# Side-chain replacements in a minibinder against a Flavobacteriales receiver domain protein

The target was the cyclic-phosphate processing Receiver domain-containing protein from Flavobacteriales.

Target sequence: MKKTPPSYLFLDDLRIPSEAYSYPFNPIFLEKDWIIVCSYSEFVEWITQNGLPDCVSFDHDLSDVESLQEKTGFDCANWLVEYCMDNRLDCPAFYCHSMNPVGKSKILGLLMQFKSFQKSQ

Starting binder sequence: MSSIEEKFLEFQAENFKKTEKVIEEAKNSGASEDDLWKAYKKIFREFTKELDEFVAEQEEEEEEQ

All structures and outcomes described here were predicted by computation, and none was measured.

## Y40F, F44Y and T48V

In the starting binder's second helix, Y40 lay against target M85, F114 and F117, F44 met target N78, V81, E82, M85 and L110, and T48 grazed target N78. The prediction for Y40F, F44Y and T48V was that binding went up, and this variant became the running best.

F40 added target Q113, while Y44 hydrogen-bonded to target N78 and V48 rested against it. Removing the hydroxyls at 40 and 48 may have suited this largely nonpolar surface, although neither replacement was tried alone.

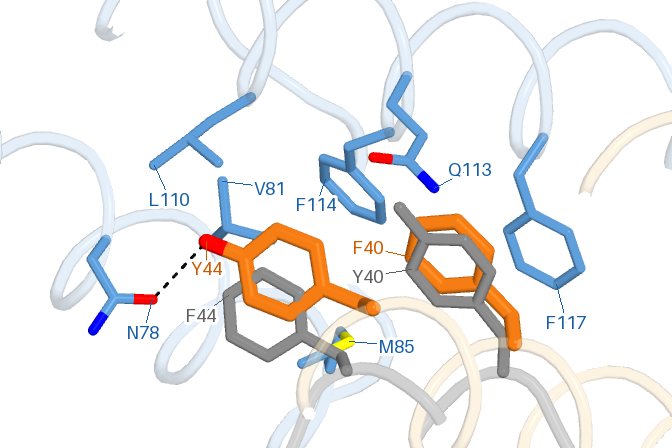
F44Y and Y40F, with old side chains gray, new ones orange, and target residues including N78, M85 and F117 blue. Here and below, any dashes link polar atoms that lie close in one sampled model; the text goes by what most predictions agree on, which may be fewer bonds.

## F8L and F47L

Binder F8, in the first helix, touched target S105 and K106, and F47, in the second, touched target L110. Modelled in the complex, the variant with leucine at both positions was seemingly a stronger binder, and it was carried forward.

L8 met target V102 and S105, whereas L47 only brushed target Q113. Binder V48 gained target F74 and L110, and binder V55 gained target V102, suggesting that smaller side chains let their neighbours settle closer.

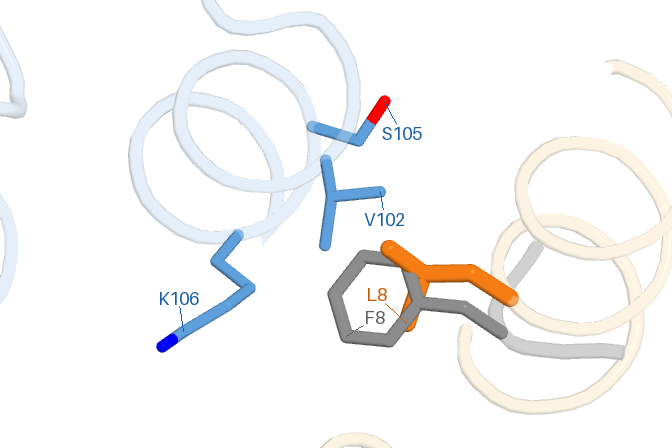
F8L beside target V102, S105 and K106.

## Y44L and L51A

Binder Y44 hydrogen-bonded to target N78 and touched V81, M85 and L110, while L51, further along the second helix, covered target F74, K106 and L110. Together, Y44L and L51A were likely a setback, so the running best stood.

L44 retained only target V81 and L110, and A51 scarcely reached the target. Both smaller side chains probably left nonpolar surface uncovered.

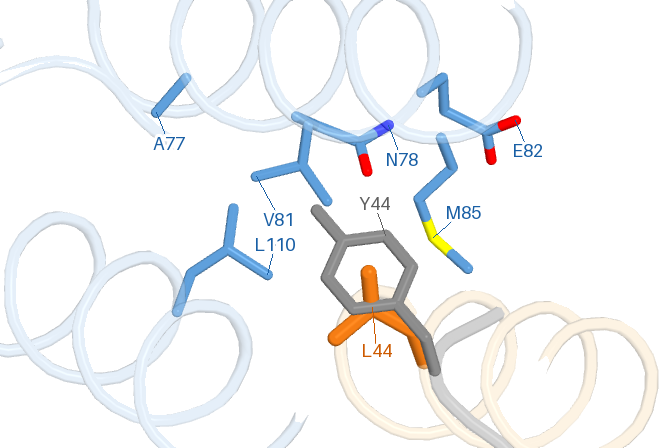
Y44L near target N78, V81, M85 and L110.

## E5L

Binder E5, early in the first helix, rested on target P101. With E5L, the binder was expected to bind about as avidly as the running best, and the replacement was not kept.

Leucine touched the same proline, so the charge seemed dispensable. Binder Q12 gained a hydrogen bond to target S105, while binder V48 lost target N78.

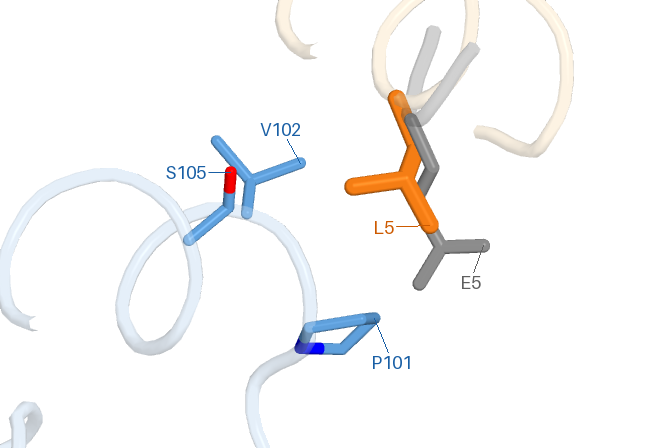
E5L alongside target P101, V102 and S105.

## I23L and L36M

Binder I23 and L36, on the first and second helices respectively, both contacted target F117. When I23L and L36M were modelled, the stability of the complex was essentially unaffected, and neither was retained.

L23 still met target F117, as might be expected of a similar hydrophobic residue. M36 only skimmed target F117 and Q121, and binder T19 lost its hydrogen bond to target Q113, at no evident net cost.

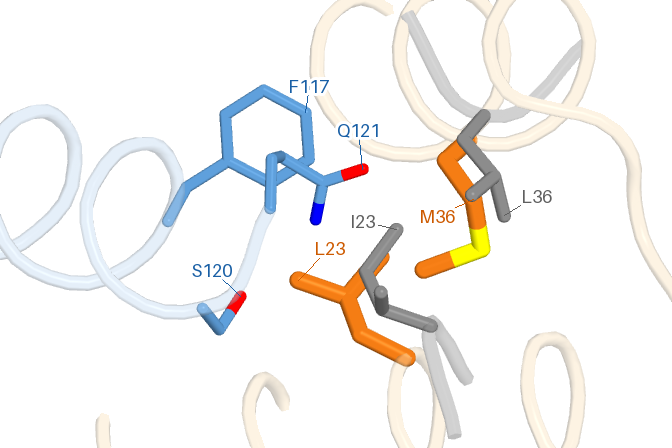
I23L and L36M around target F117, S120 and Q121.

## Y44F

Y44F removed the hydroxyl from binder Y44, which hydrogen-bonded to target N78 and lay over V81, M85 and L110. The computed call was that binding stayed about flat, so tyrosine remained.

F44 kept all these neighbours and added target E82, without the hydrogen bond. The ring therefore appeared to matter more than its hydroxyl, which also suggested that F44Y alone did not explain the first variant's gain.

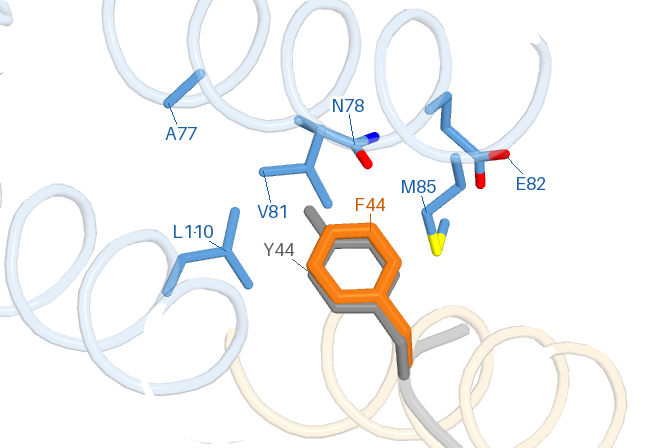
Y44F among target N78, V81, E82, M85 and L110.

## I4T, I23Y and E33D

In the binder's first helix, I4 grazed target V102 and I23 leaned on target F117; in the second, E33 lightly touched target R88. The modelled variant with I4T, I23Y and E33D was seemingly a far weaker binder and was discarded.

It could not be placed reliably on the target, so no contacts explained the result. Crowding by the bulky tyrosine was one possibility, but the other replacements could have contributed.

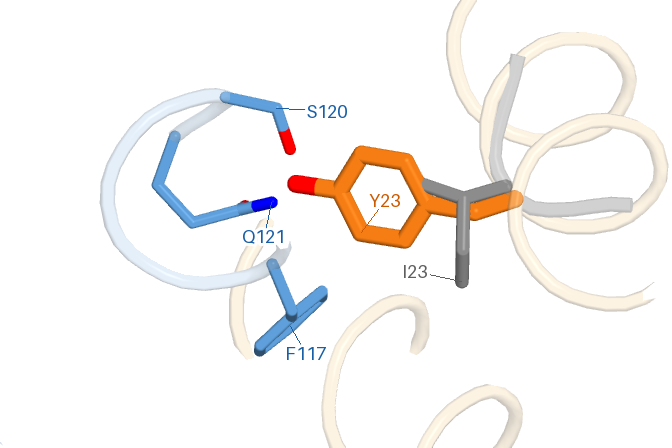
I23Y, laid onto the earlier design's pose, near target F117, S120 and Q121.

## F40K

Binder F40 sat among target M85, Q113, F114 and F117. Replacing it with lysine was likely a severe setback, and phenylalanine stayed.

No dependable bound arrangement emerged. Because F40K came alone, the loss belonged to this position, plausibly because a charged amine was costly to bury among methionine and aromatic rings.

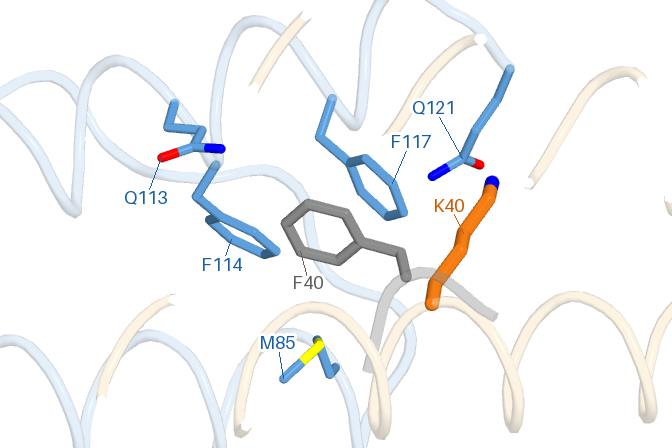
F40K facing target M85, Q113, F114 and F117.

## Q12L and W37F

Binder Q12, in the first helix, hydrogen-bonded to the backbone of target S105, and W37, in the second, spanned target M85, R88, F114, F117 and Q118. With Q12L and W37F, the binder was expected to bind more avidly than the running best, which it replaced.

L12 lay against target S105 and G109, F37 kept target M85, R88 and F117, and binder N15 gained a hydrogen bond to target Q113. Leucine may have fitted the shallow surface left by glycine, although the replacements could not be credited separately.

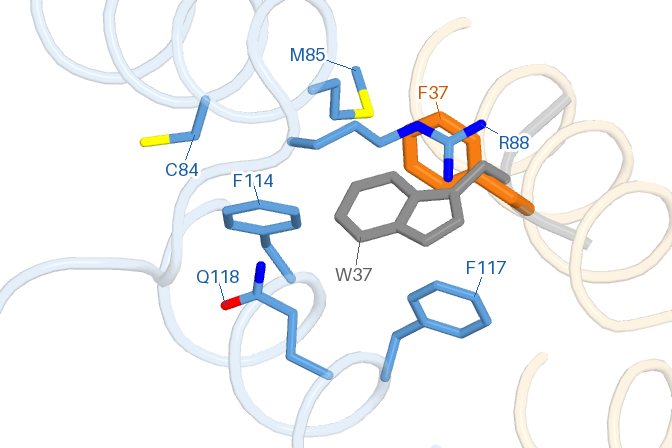
W37F beside target M85, R88, F114 and F117.

## I23D and Y44H

Binder I23 contacted target F117, and Y44 combined its hydrogen bond to target N78 with contacts to V81, M85 and L110. When I23D and Y44H were modelled, the complex was greatly destabilized, and both were dropped.

H44 preserved the tyrosine's contacts, but D23 left target F117 for a hydrogen bond to S120. Binder F37 also lost target F117, and binder L51 lost target L110. Reduced hydrophobic cover was a plausible cause, though histidine's polarity may also have counted.

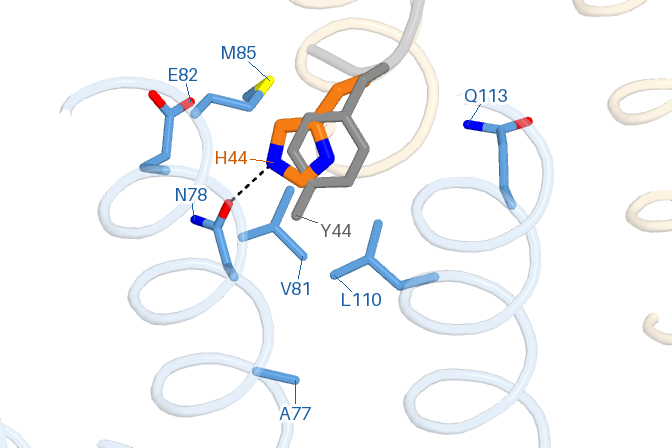
Y44H among target N78, V81, E82, M85 and L110.

## V48L and L51D

Binder V48 touched target F74, N78 and L110, next to L51 on target F74, K106 and L110. For V48L with L51D, predicted binding was sharply down, leaving the running best unchanged.

The variant's position on the target was uncertain. Aspartate probably suited this nonpolar patch poorly, despite the nearby lysine, and the larger L48 may have added crowding.

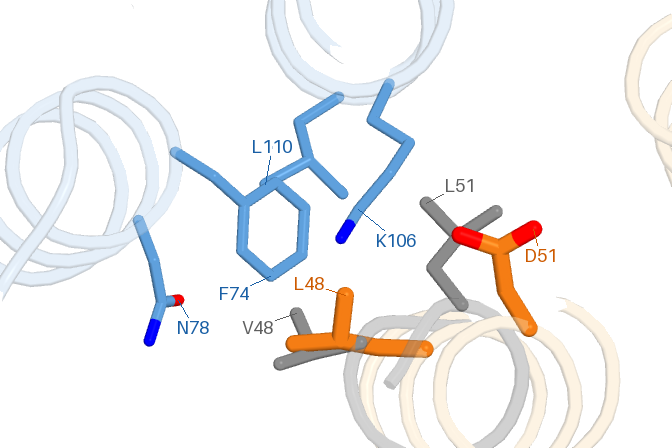
V48L and L51D, superimposed on the earlier design's pose, with target F74, N78, K106 and L110.

## E5A, Y44L and L51T

Binder E5 now only brushed target P101, V102 and S105. Y44 still engaged target N78, V81, M85 and L110, and L51 target F74, K106 and L110. In the modelled complex, the variant with E5A, Y44L and L51T seemed a weaker binder, and it was set aside.

A5 met target P101 and V102, but L44 touched only target F114, and T51 lost target L110. New salt bridges from binder K41 and D52 to target D86 and K106, respectively, apparently did not offset the poorer packing.

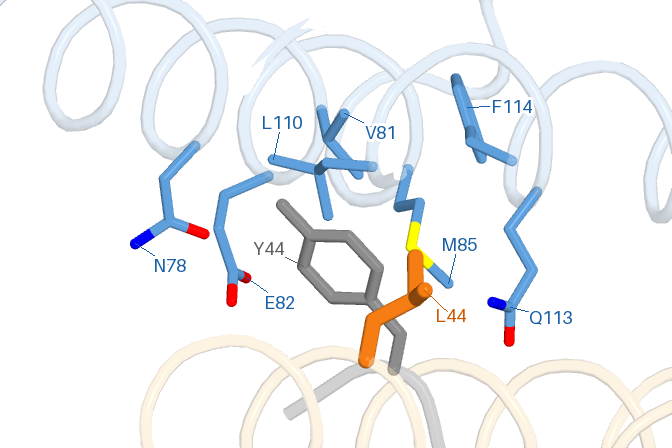
Y44L near target N78, M85, L110 and F114.

## L51I

Binder L51, against target F74, K106 and L110, was replaced by its isomer isoleucine. L51I was likely an improvement and entered the running best.

I51 kept target F74 and K106 but lost L110. Binder D52 formed a salt bridge with target K106, and binder E5 and V55 regained target P101 and V102, although binder L8 and L12 lost some contact. Branching nearer the backbone may have adjusted the fit while keeping the position hydrophobic.

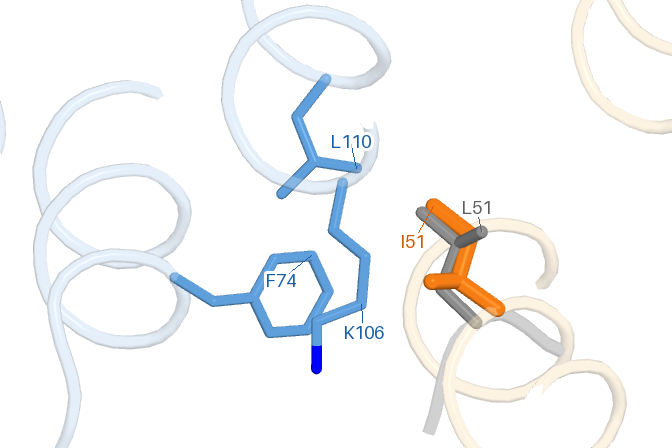
L51I against target F74, K106 and L110.

## K41R

Binder K41, in the second helix, lay along target M85. With K41R, the binder was expected to bind about as avidly as the running best, so lysine stayed.

Arginine kept that contact and formed salt bridges with target E82 and D86. Such pairs often give little net benefit, and here they may merely have repaid the cost of displacing water.

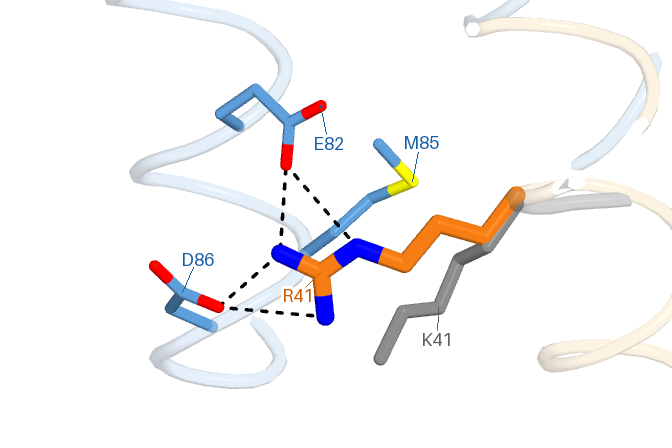
K41R beside target E82, M85 and D86.

## I4V, K41R and E60A

Binder I4 touched target V102, K41 touched target M85, and E60, late in the second helix, had no lasting target contact. When I4V, K41R and E60A were modelled, the complex was about as stable as before, and none was adopted.

V4 still reached target V102, and A60 remained unengaged. R41 again paired with target E82 and D86, supporting the inference that these bridges added little.

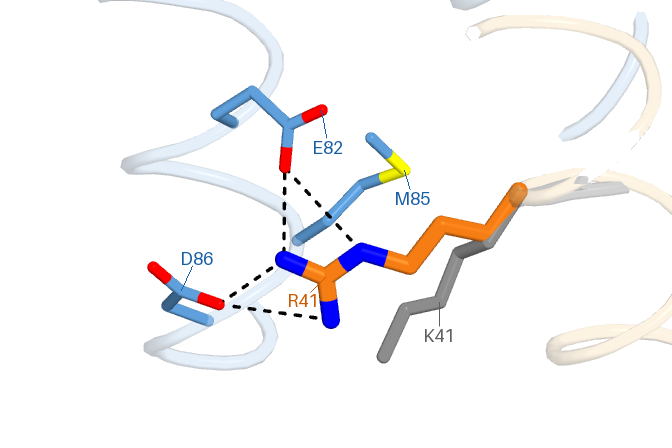
K41R in this variant, with target E82, M85 and D86.

## F40M, R45M and V55A

Along the binder's second helix, F40 contacted target M85, Q113, F114 and F117, R45 formed a salt bridge with target E82, and V55 met target V102 and K106. The computed call for F40M, R45M and V55A was that binding fell steeply, and the running best stood.

M40 kept only target M85 and F117, M45 made no stable contact, and A55 lost target V102. Hydrogen bonds from binder T19, K27 and Y44 also disappeared. Losing the ring at 40 may have been costly, as with F40K, but its share was not isolated.

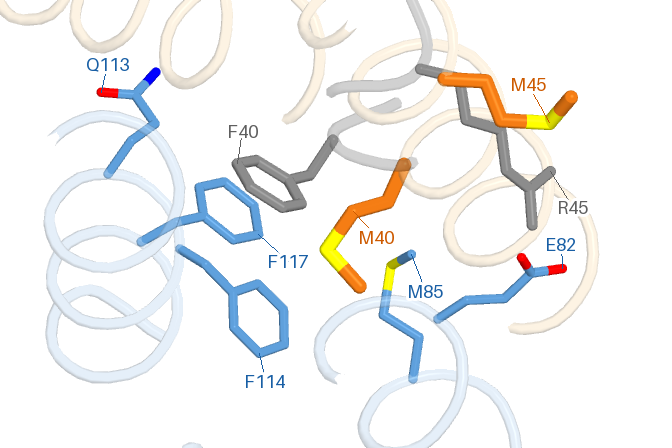
F40M and R45M near target E82, M85, F114 and F117.

## E5F and I51R

Binder E5 rested on target P101, and I51 on target F74 and K106. E5F with I51R was likely a major setback and was not kept.

No trustworthy placement was available to explain it. Since position 5 had tolerated leucine, suspicion fell more on R51, which would have brought a positive charge beside target F74 and the like-charged K106.

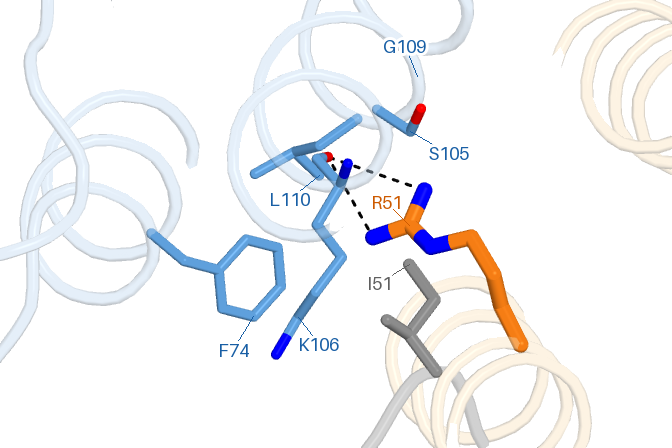
I51R, overlaid on the earlier design's pose, with target F74, K106 and L110.

## The final design: F8L, Q12L, W37F, Y40F, F44Y, F47L, T48V and L51I

The best design overall was the running best established by L51I. It was predicted to bind far better than the starting design, and its interface was modelled with confidence.

Final binder sequence: MSSIEEKLLEFLAENFKKTEKVIEEAKNSGASEDDLFKAFKKIYRELVKEIDEFVAEQEEEEEEQ

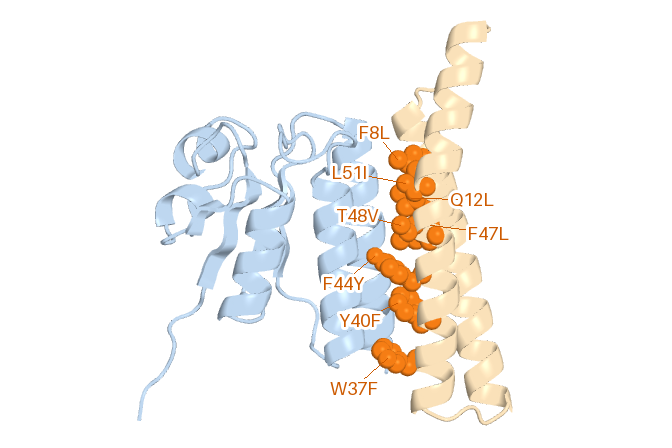
The whole final complex, with the target pale blue, the binder pale orange, and side chains that differ from the start as orange spheres.

The predictions favored a hydrophobic face along the binder's second helix. It carried phenylalanines at 37 and 40 against target M85 and F117, tyrosine or phenylalanine at 44 over target V81 and L110, and branched aliphatic residues at 48 and 51 against target F74, with isoleucine preferred to leucine at 51. Leucines at binder positions 8, 12 and 47 accompanied gains, and either isoleucine or leucine at 23 covered target F117.

Polar contacts bordered this face, including salt bridges from binder D34, R45 and D52 to target R88, E82 and K106, respectively, but extra bridges from binder position 41 brought no predicted gain. The clearest thing to avoid was lysine at binder position 40. On the less direct evidence of combined replacements, the predictions also disfavored charged or smaller side chains at 51, aspartate or tyrosine at 23, leucine or histidine at 44, and methionine at 40.